Scientist: The target is an archaeal AMMECR1 domain-containing protein: MEVTILTKPEPYSEPKKMLPDLVRIGRDGLIVSRGPFSGLLLPQVAPECGFDAMDFLSQTCLKAGLPPDAWLDEDTEVQHFEAQIFAEAAPEREVIEKSYADTTCGT

The starting nanobody is: QVQLQESGGGSVQPGGSLTLSCAASGYTFSLAEMGWFRQAPGKENEGVAAIIIIFDIPTYADSVKGRFTISRDNAKDTVYLRMNSLKPEDTAIYYCASFDVSRVGSGEYDYWGQGTQVTVSS

Folding the sequences together gives this model.
């Protein structure tokens, strides 16, 4: 049985311009927030949609209802988290935990 | 089918308090981000507060920060907006809205409730 656990989101401490170098595609999920606006994309979204780090940052901003370059603004908080997968040997029945809905890219 | 149902609106004097509820059904609550929006007569819809359900992470508009608290109850698939120190400027129709964090979006919430009226007047 596999269990997915999300780590506690932490803000990036580095300058905003460095974020594209720090975002790990396929490992990091992102949260973008400014005022009442916030948005989250899970780690699997970027590789499934073919996003590089700049795309993923931009898409998370759009998810929050912010301009795609909002992650560069000092008023915008960008947090990261990752999914940790814990597997236990379960030779009996196959148990599939579907924690998240299927991803769709664009319309 | 996803449904969002607001409740708890009403009339209150300035300085009073109200708690709004938004009951959600028809989707996986833990994969939601839920928000409260409000629209006053003659004004555009504005964001008030939002919460990322899986992390219990709230965000607030500056105009309500310190006065409003958004929270979740995972057992009831419900989000609350506790509104304290209400002002006449808070008078509006309050809408609950939601989107799925596993999907790319266009910056608009996918699902909306029908709204509940909050009136703050002497």
């Amino acid at each position: 049985m596999e269990v997915t656990i999300l780590t506690k989101p932490e803000p990036y401490s580095e300058p905003k311009k460095m974020l594209p170098d720090l975002v790990r595609i396929g490992r990091d999920g992102l949260i973008v927030s400014r005022g009442p606006f916030s948005g989250l994309l899970l780690p699997q979204v970027a590789p499934e949609c073919g996003f590089d780090a700049m795309d993923f940052l931009s898409q998370t901003c759009l998810k929050a209802g912010l301009p795609p370059d909002a992650w560069l603004d000092e008023d915008t908080e960008v947090q990261h988290f990752e999914a940790q997968i814990f597997a236990e040997a379960a030779p009996e029945r196959e148990v599939i935990e579907k924690s998240y809905a299927d991803t769709t890219c664009g319309t | 089918q996803v449904q969002l149902q607001e409740s708890g609106g009403g009339s209150v004097q300035p300085g009073g308090s109200l708690t709004l509820s938004c009951a959600a059904s028809g989707y996986t609550f833990s994969l939601a981000e839920m928000g409260w929006f409000r629209q006053a007569p003659g004004k555009e819809n504005e964001g008030v507060a939002a919460i990322i359900i899986i992390f219990d992470i709230p965000t607030y508009a500056d105009s309500v920060k310190g006065r409003f608290t958004i929270s979740r109850d995972n057992a009831k698939d419900t989000v609350y907006l506790r509104m304290n120190s209400l002002k006449p400027e808070d008078t509006a129709i309050y809408y609950c809205a939601s989107f799925d964090v596993s999907r790319v979006g266009s910056g608009e919430y996918d699902y909306w409730g029908q709204g509940t009226q909050v009136t703050v007047s002497s």

How does it sit, numbering each chain sequentially?

Colleague: All structures and binding effects here are computed, not measured. CDR2 lies against a hydrophobic patch formed by target Leu6, Pro9, Ile31, Leu40 and Phe81. In CDR1, Glu33 hydrogen-bonds to target Ser38, while CDR3 makes backbone hydrogen bonds to target Leu62, Lys63, Thr103 and Thr104.

Scientist: Take V101I/G105E, in CDR3. Val101 rests on target Leu40 and Leu42, and Gly105 grazes target Lys63.

Colleague: That is a predicted gain, and it becomes the current lead. Ile101 keeps target Leu40 and forms a backbone hydrogen bond to target Lys63 as binder Asp100 loses one. Glu105 makes little contact, so the loop may simply settle better.

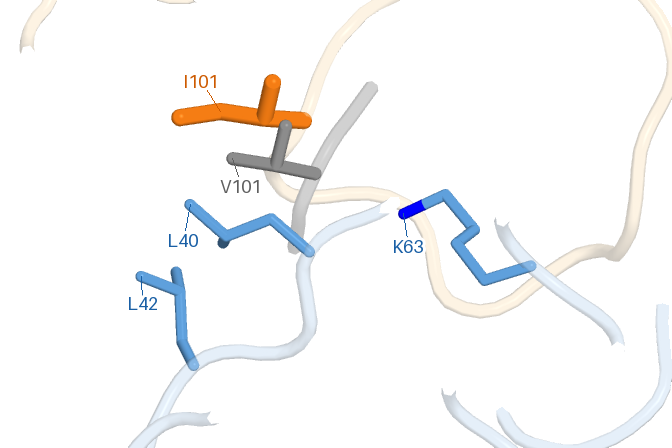
V101I beside target Leu40, Leu42 and Lys63, with the old side chain gray, the new orange and target residues blue. Throughout, dashed lines are the polar contacts of just the one model drawn; only those that persist from model to model count as bonds in the text.

Scientist: What about F55W/T59P in CDR2? Phe55 touches the whole hydrophobic patch, and Thr59 meets target Pro36 and Phe37 and bonds to the target's Gly35 backbone.

Colleague: The predicted effect is strongly negative, with no reliable pose. Tryptophan may be too bulky, and proline cannot donate threonine's hydrogen bond; either could be responsible.

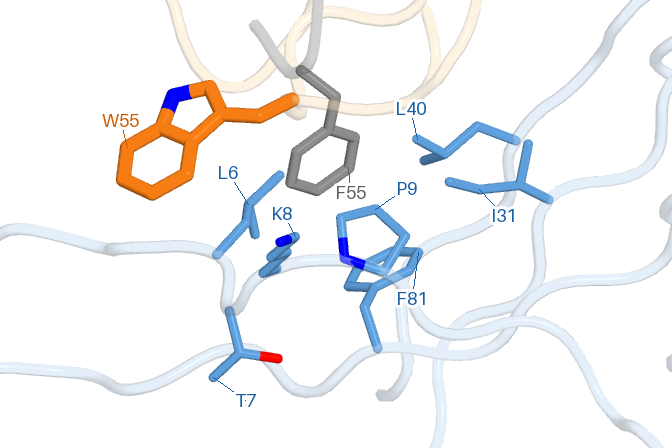
F55W among target Leu6, Pro9, Ile31, Leu40 and Phe81.

Scientist: And F99R/E105S? Phe99 leans on target Lys63, and Glu105 brushes target Lys63 and Thr107.

Colleague: This mutant is expected to be a stronger binder and takes the lead. Arg99 bonds to the backbone of target Ser38 and Lys63, which may outweigh the like charges being close. Binder Glu33 trades target Ser38 for a salt bridge with Lys63, and Ser105 stays peripheral.

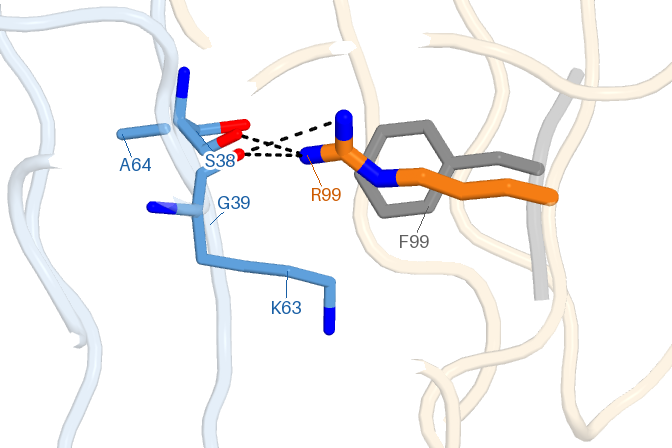
F99R near target Ser38 and Lys63.

Scientist: How does F55Y/S102H fare? Phe55 sits in its patch, and Ser102 touches target Ala101.

Colleague: It is a predicted loss. Tyr55 keeps the patch and bonds to the target's Thr7 backbone, while His102 meets target Leu42 and Tyr100. But binder Glu33 loses its salt bridge and Ile57 leaves target Pro9, so the new contacts may come at the expense of fit elsewhere.

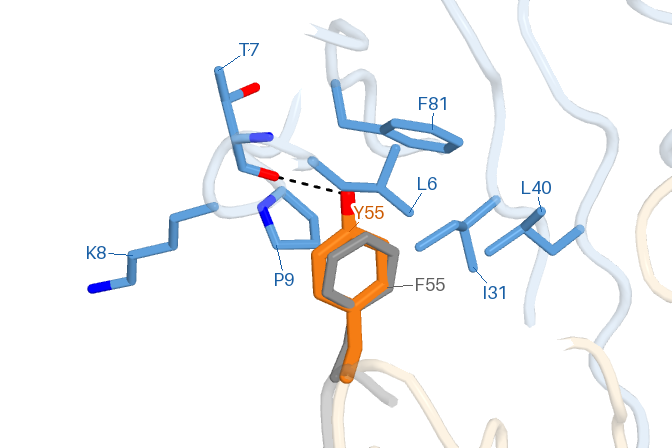
F55Y with target Thr7, Pro9, Ile31 and Phe81.

Scientist: Consider E33K/I57R. Glu33 pairs with target Lys63, and Ile57, in CDR2, lies on target Pro9.

Colleague: That is predicted to destabilize the complex severely, leaving no dependable pose. Lys33 could repel target Lys63, and Arg57 puts a charge where a nonpolar contact was.

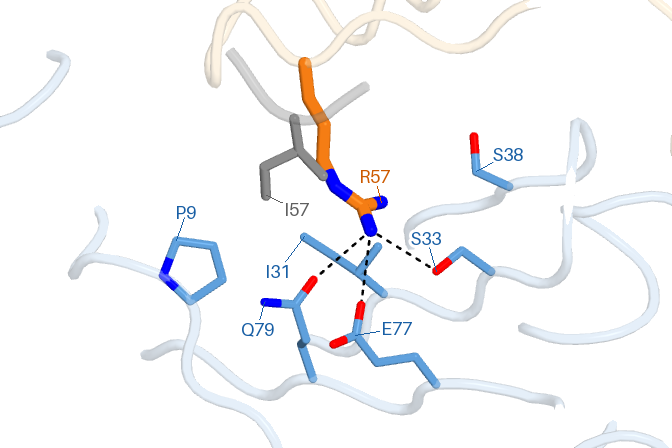
I57R near target Pro9, Ile31 and Gln79.

Scientist: And E33K/I57V, replacing the same partners of target Lys63 and Pro9?

Colleague: Again a large predicted loss, with the pose uncertain. Valine is a mild replacement for isoleucine, so suspicion falls on the shared charge reversal.

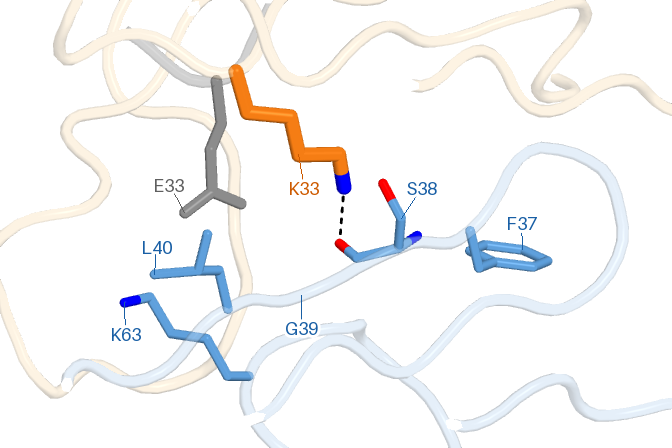
E33K beside target Ser38 and Lys63.

Scientist: What of L31D/R99K? Leu31, in CDR1, now has no lasting contact, and Arg99 bonds to the backbone of target Ser38 and Lys63.

Colleague: The predicted effect is positive, making this the current lead. Lys99 keeps both bonds without crowding the charge of target Lys63, and binder Glu33 returns to target Ser38. Asp31 only grazes target Lys98 and Tyr100, though its charge may suit that lysine. Either replacement could contribute.

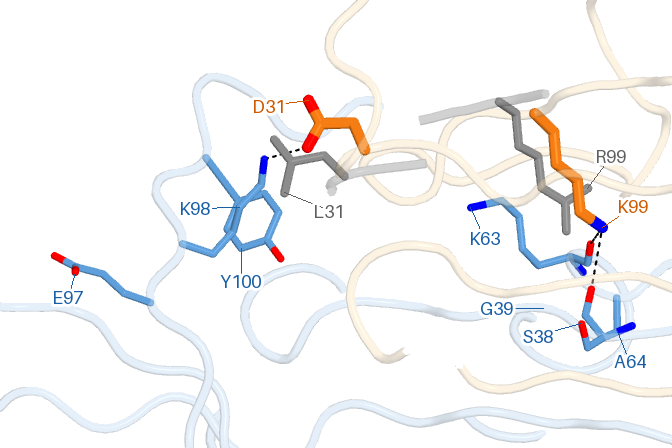
R99K and L31D with target Ser38, Lys63, Lys98 and Tyr100.

Scientist: Take I101Y/V104G. Ile101 touches target Leu40, while Val104 rests on target Cys105 and pairs backbones with target Thr104.

Colleague: This is expected to be a weaker binder. Tyr101 still reaches target Leu40, but Gly104 loses the packing and the hydrogen bond. Glycine's flexibility may loosen the loop.

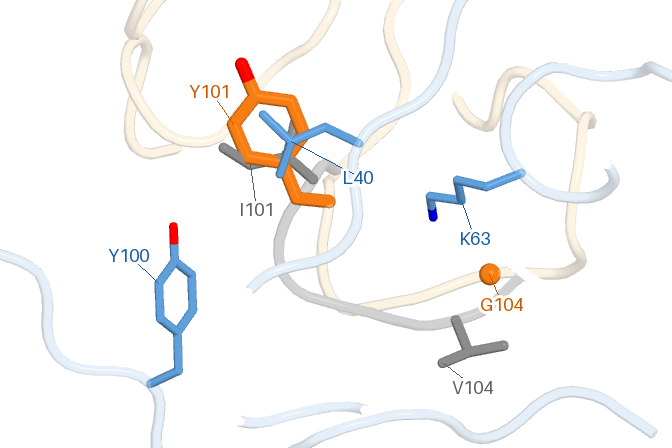
V104G and I101Y near target Leu40, Lys63 and Tyr100, with the old binder overlaid on the new pose.

Scientist: What about I52V/I54R in CDR2? Ile52 nestles against target Ile31 and Leu40, and Ile54 skims target Leu6, Lys98 and Tyr100.

Colleague: A large loss is predicted. The shorter Val52 hardly reaches its partners. Arg54 lies against target Leu6, but probably brings an unwelcome charge to the hydrophobic patch.

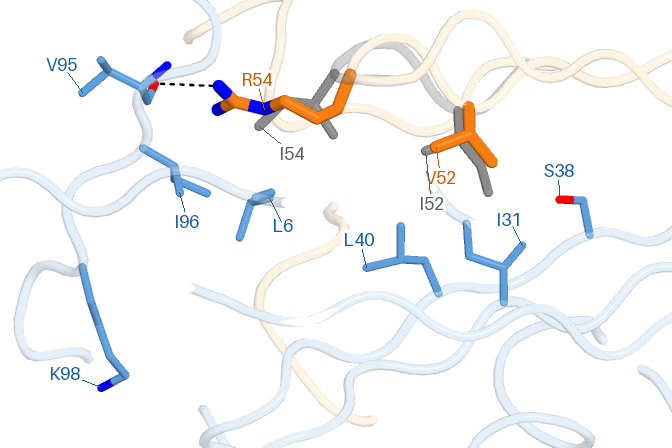
I52V and I54R with target Leu6, Ile31, Leu40 and Lys98.

Scientist: And E33S/S106V? Glu33 bonds to target Ser38, and Ser106, in CDR3, lightly touches target Leu62 and Gly65.

Colleague: The predicted effect is negative. Ser33 holds no steady contact, probably being too short, and Val106 merely brushes target Leu62.

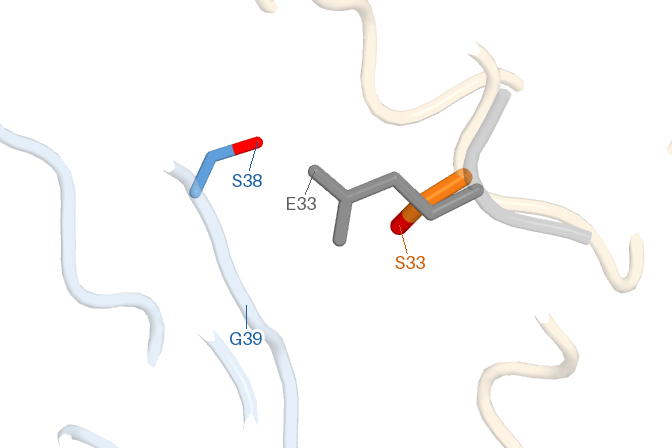
E33S opposite target Ser38 and Gly39.

Scientist: How about S105D/S106V? Both serines graze target Leu62, with Ser105 also near target Lys63.

Colleague: Predicted binding is about unchanged, so the current lead stays. Both new residues remain peripheral, though binder Val104 trades target Thr104 and Cys105 for Val45. Since Val106 seems tolerated here, Ser33 is the likelier cause of the previous loss.

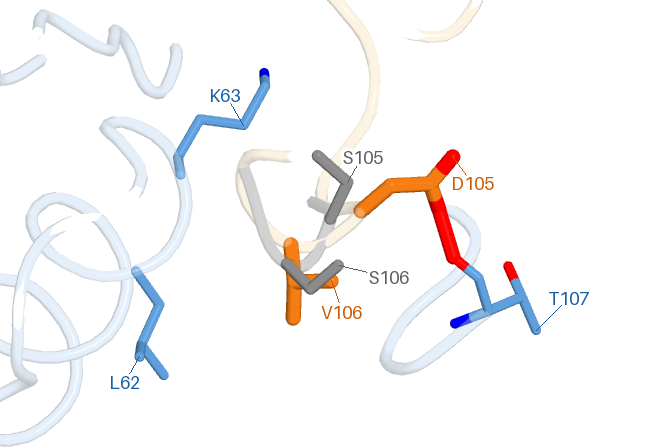
S105D and S106V near target Leu62, Lys63 and Thr107.

Scientist: Consider I54L/F55N. Ile54 is at the edge of the hydrophobic patch, and Phe55 spans it.

Colleague: This mutant is expected to be a much weaker binder. Leu54 meets target Leu6, but Asn55 retains only target Pro9, and binder Ile52 loses target Ile31. A small polar side chain probably leaves the patch poorly covered.

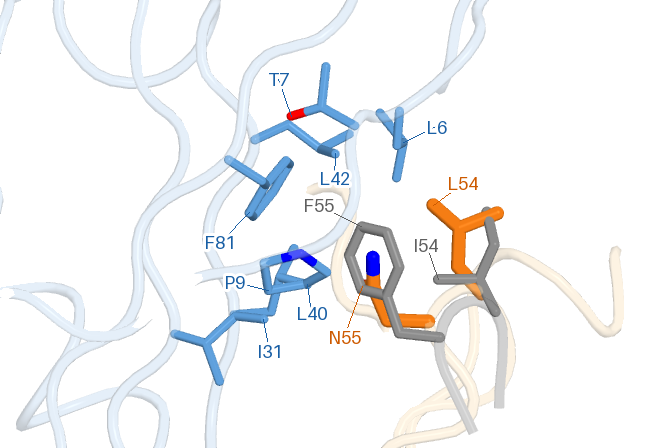
F55N and I54L with target Leu6, Pro9, Ile31 and Phe81.

Scientist: What does E33K/R103Y do? Glu33 holds target Ser38, and Arg103, in CDR3, has a backbone hydrogen bond to target Lys63.

Colleague: It is predicted to destabilize the complex greatly. Tyr103 keeps that bond and Lys33 reaches the target's Ser38 backbone, but binder Lys99 loses both its hydrogen bonds. The two binder lysines may compete near an already positive site.

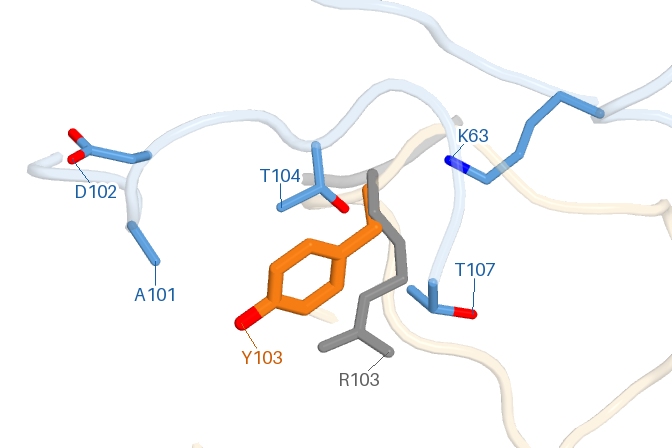
R103Y beside target Lys63, Asp102 and Thr104.

Scientist: And E33N/D100E? Glu33 has its bond to target Ser38, and Asp100 a backbone hydrogen bond to target Lys63.

Colleague: The predicted effect is essentially neutral, and the lead stands. Asn33 bonds to both side chain and backbone of target Ser38, and Glu100 preserves its bond. Position 33 seems to need hydrogen bonding more than negative charge.

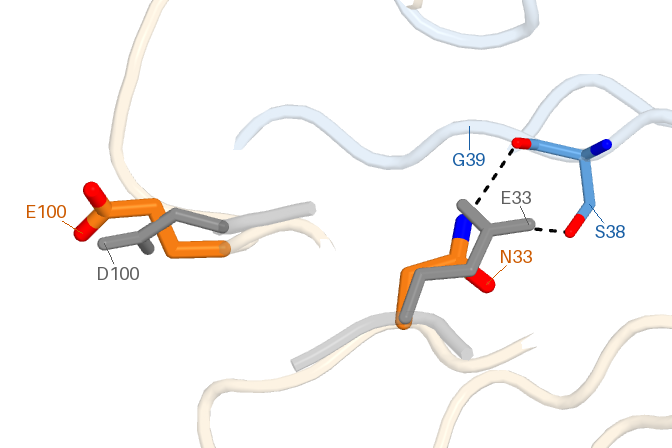
E33N and D100E with target Ser38 and Gly39.

Scientist: Take D31W/F55L. Asp31 lies loosely by target Lys98 and Tyr100, and Phe55 covers the patch.

Colleague: That gives a predicted loss. Trp31 finds target Thr4 and Leu42, but Leu55 keeps only target Leu6 and Pro9. Being hydrophobic is apparently not enough without the ring's breadth.

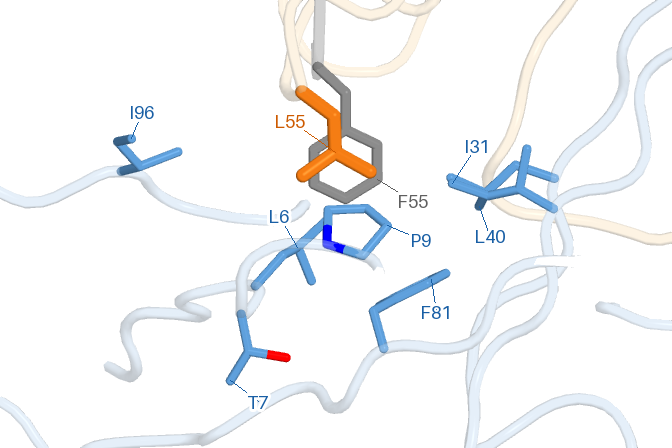
F55L among target Leu6, Pro9, Ile31, Leu40 and Phe81.

Scientist: What about D31L/I101V, restoring two starting residues? Asp31 grazes target Lys98 and Tyr100, and Ile101 rests on target Leu40.

Colleague: It is expected to be a weaker binder. Leu31 has no stable partner, and Val101 still touches target Leu40. The contacts explain little, but at least one of the lead's two residues appears useful.

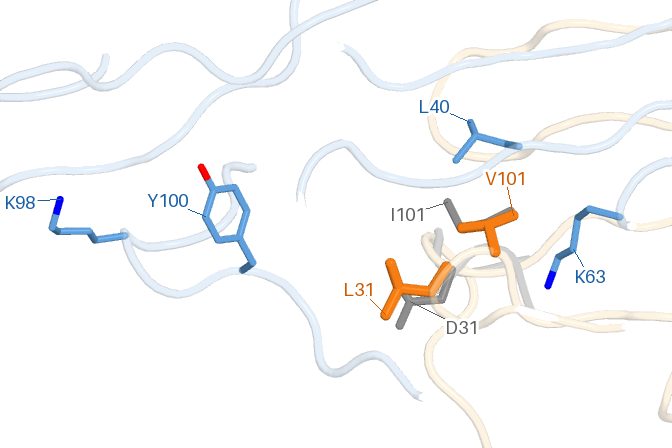
I101V and D31L with target Leu40, Lys63, Lys98 and Tyr100.

Scientist: And D31T/F55Y? Asp31 is near target Lys98, and Phe55 fills the patch.

Colleague: The predicted effect is strongly negative. Thr31 makes no lasting contact, while Tyr55 keeps the patch, reaches target Glu94 and bonds to the target's Thr7 backbone. Both tyrosine mutants lose despite that bond, perhaps because the hydroxyl is costly to bury, though neither isolates it.

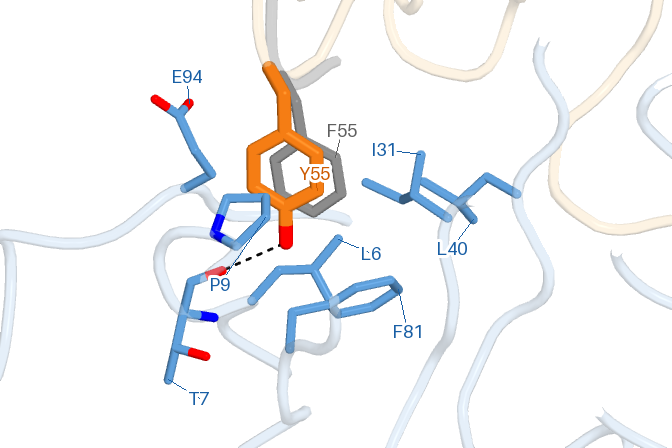
F55Y with target Thr7, Ile31, Phe81 and Glu94.

Scientist: Which design is best overall?

Colleague: The one carrying L31D/F99K/V101I/G105S relative to the start. It is expected to be a much stronger binder, with a confidently modelled interface: QVQLQESGGGSVQPGGSLTLSCAASGYTFSDAEMGWFRQAPGKENEGVAAIIIIFDIPTYADSVKGRFTISRDNAKDTVYLRMNSLKPEDTAIYYCASKDISRVSSGEYDYWGQGTQVTVSS

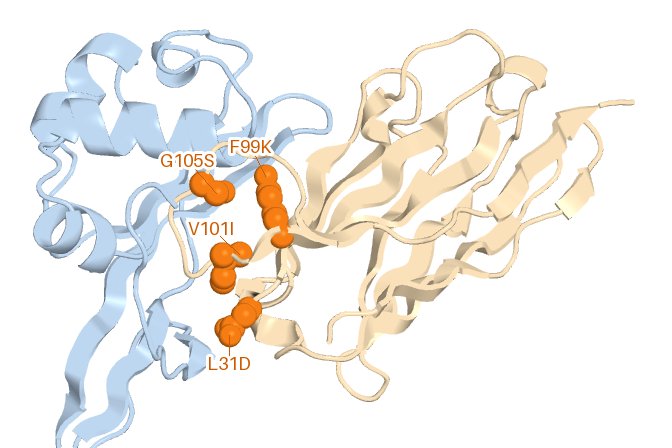
The final complex, with the target pale blue, the binder pale orange and side chains that differ from the start as orange spheres.

Scientist: So what does this target want from a binder?

Colleague: The predictions favor covering its hydrophobic patch with Phe55, flanked by Ile52 and Ile57, with Ile101 on target Leu40. They favor Glu or Asn at binder position 33 to hydrogen-bond to target Ser38, and Lys99 to reach the backbone of target Ser38 and Lys63. CDR3 does well keeping its backbone bonds, with Val104 against target Cys105. Asp31 near target Lys98 is preferred for less certain reasons, while binder positions 105 and 106 look tolerant.

Because the replacements come in pairs, individual blame is inferred. Still, the predictions argue against lysine or serine at binder position 33, glycine at 104, shrinking Ile52, arginine beside the patch, and trading Phe55 for anything smaller, bulkier or more polar.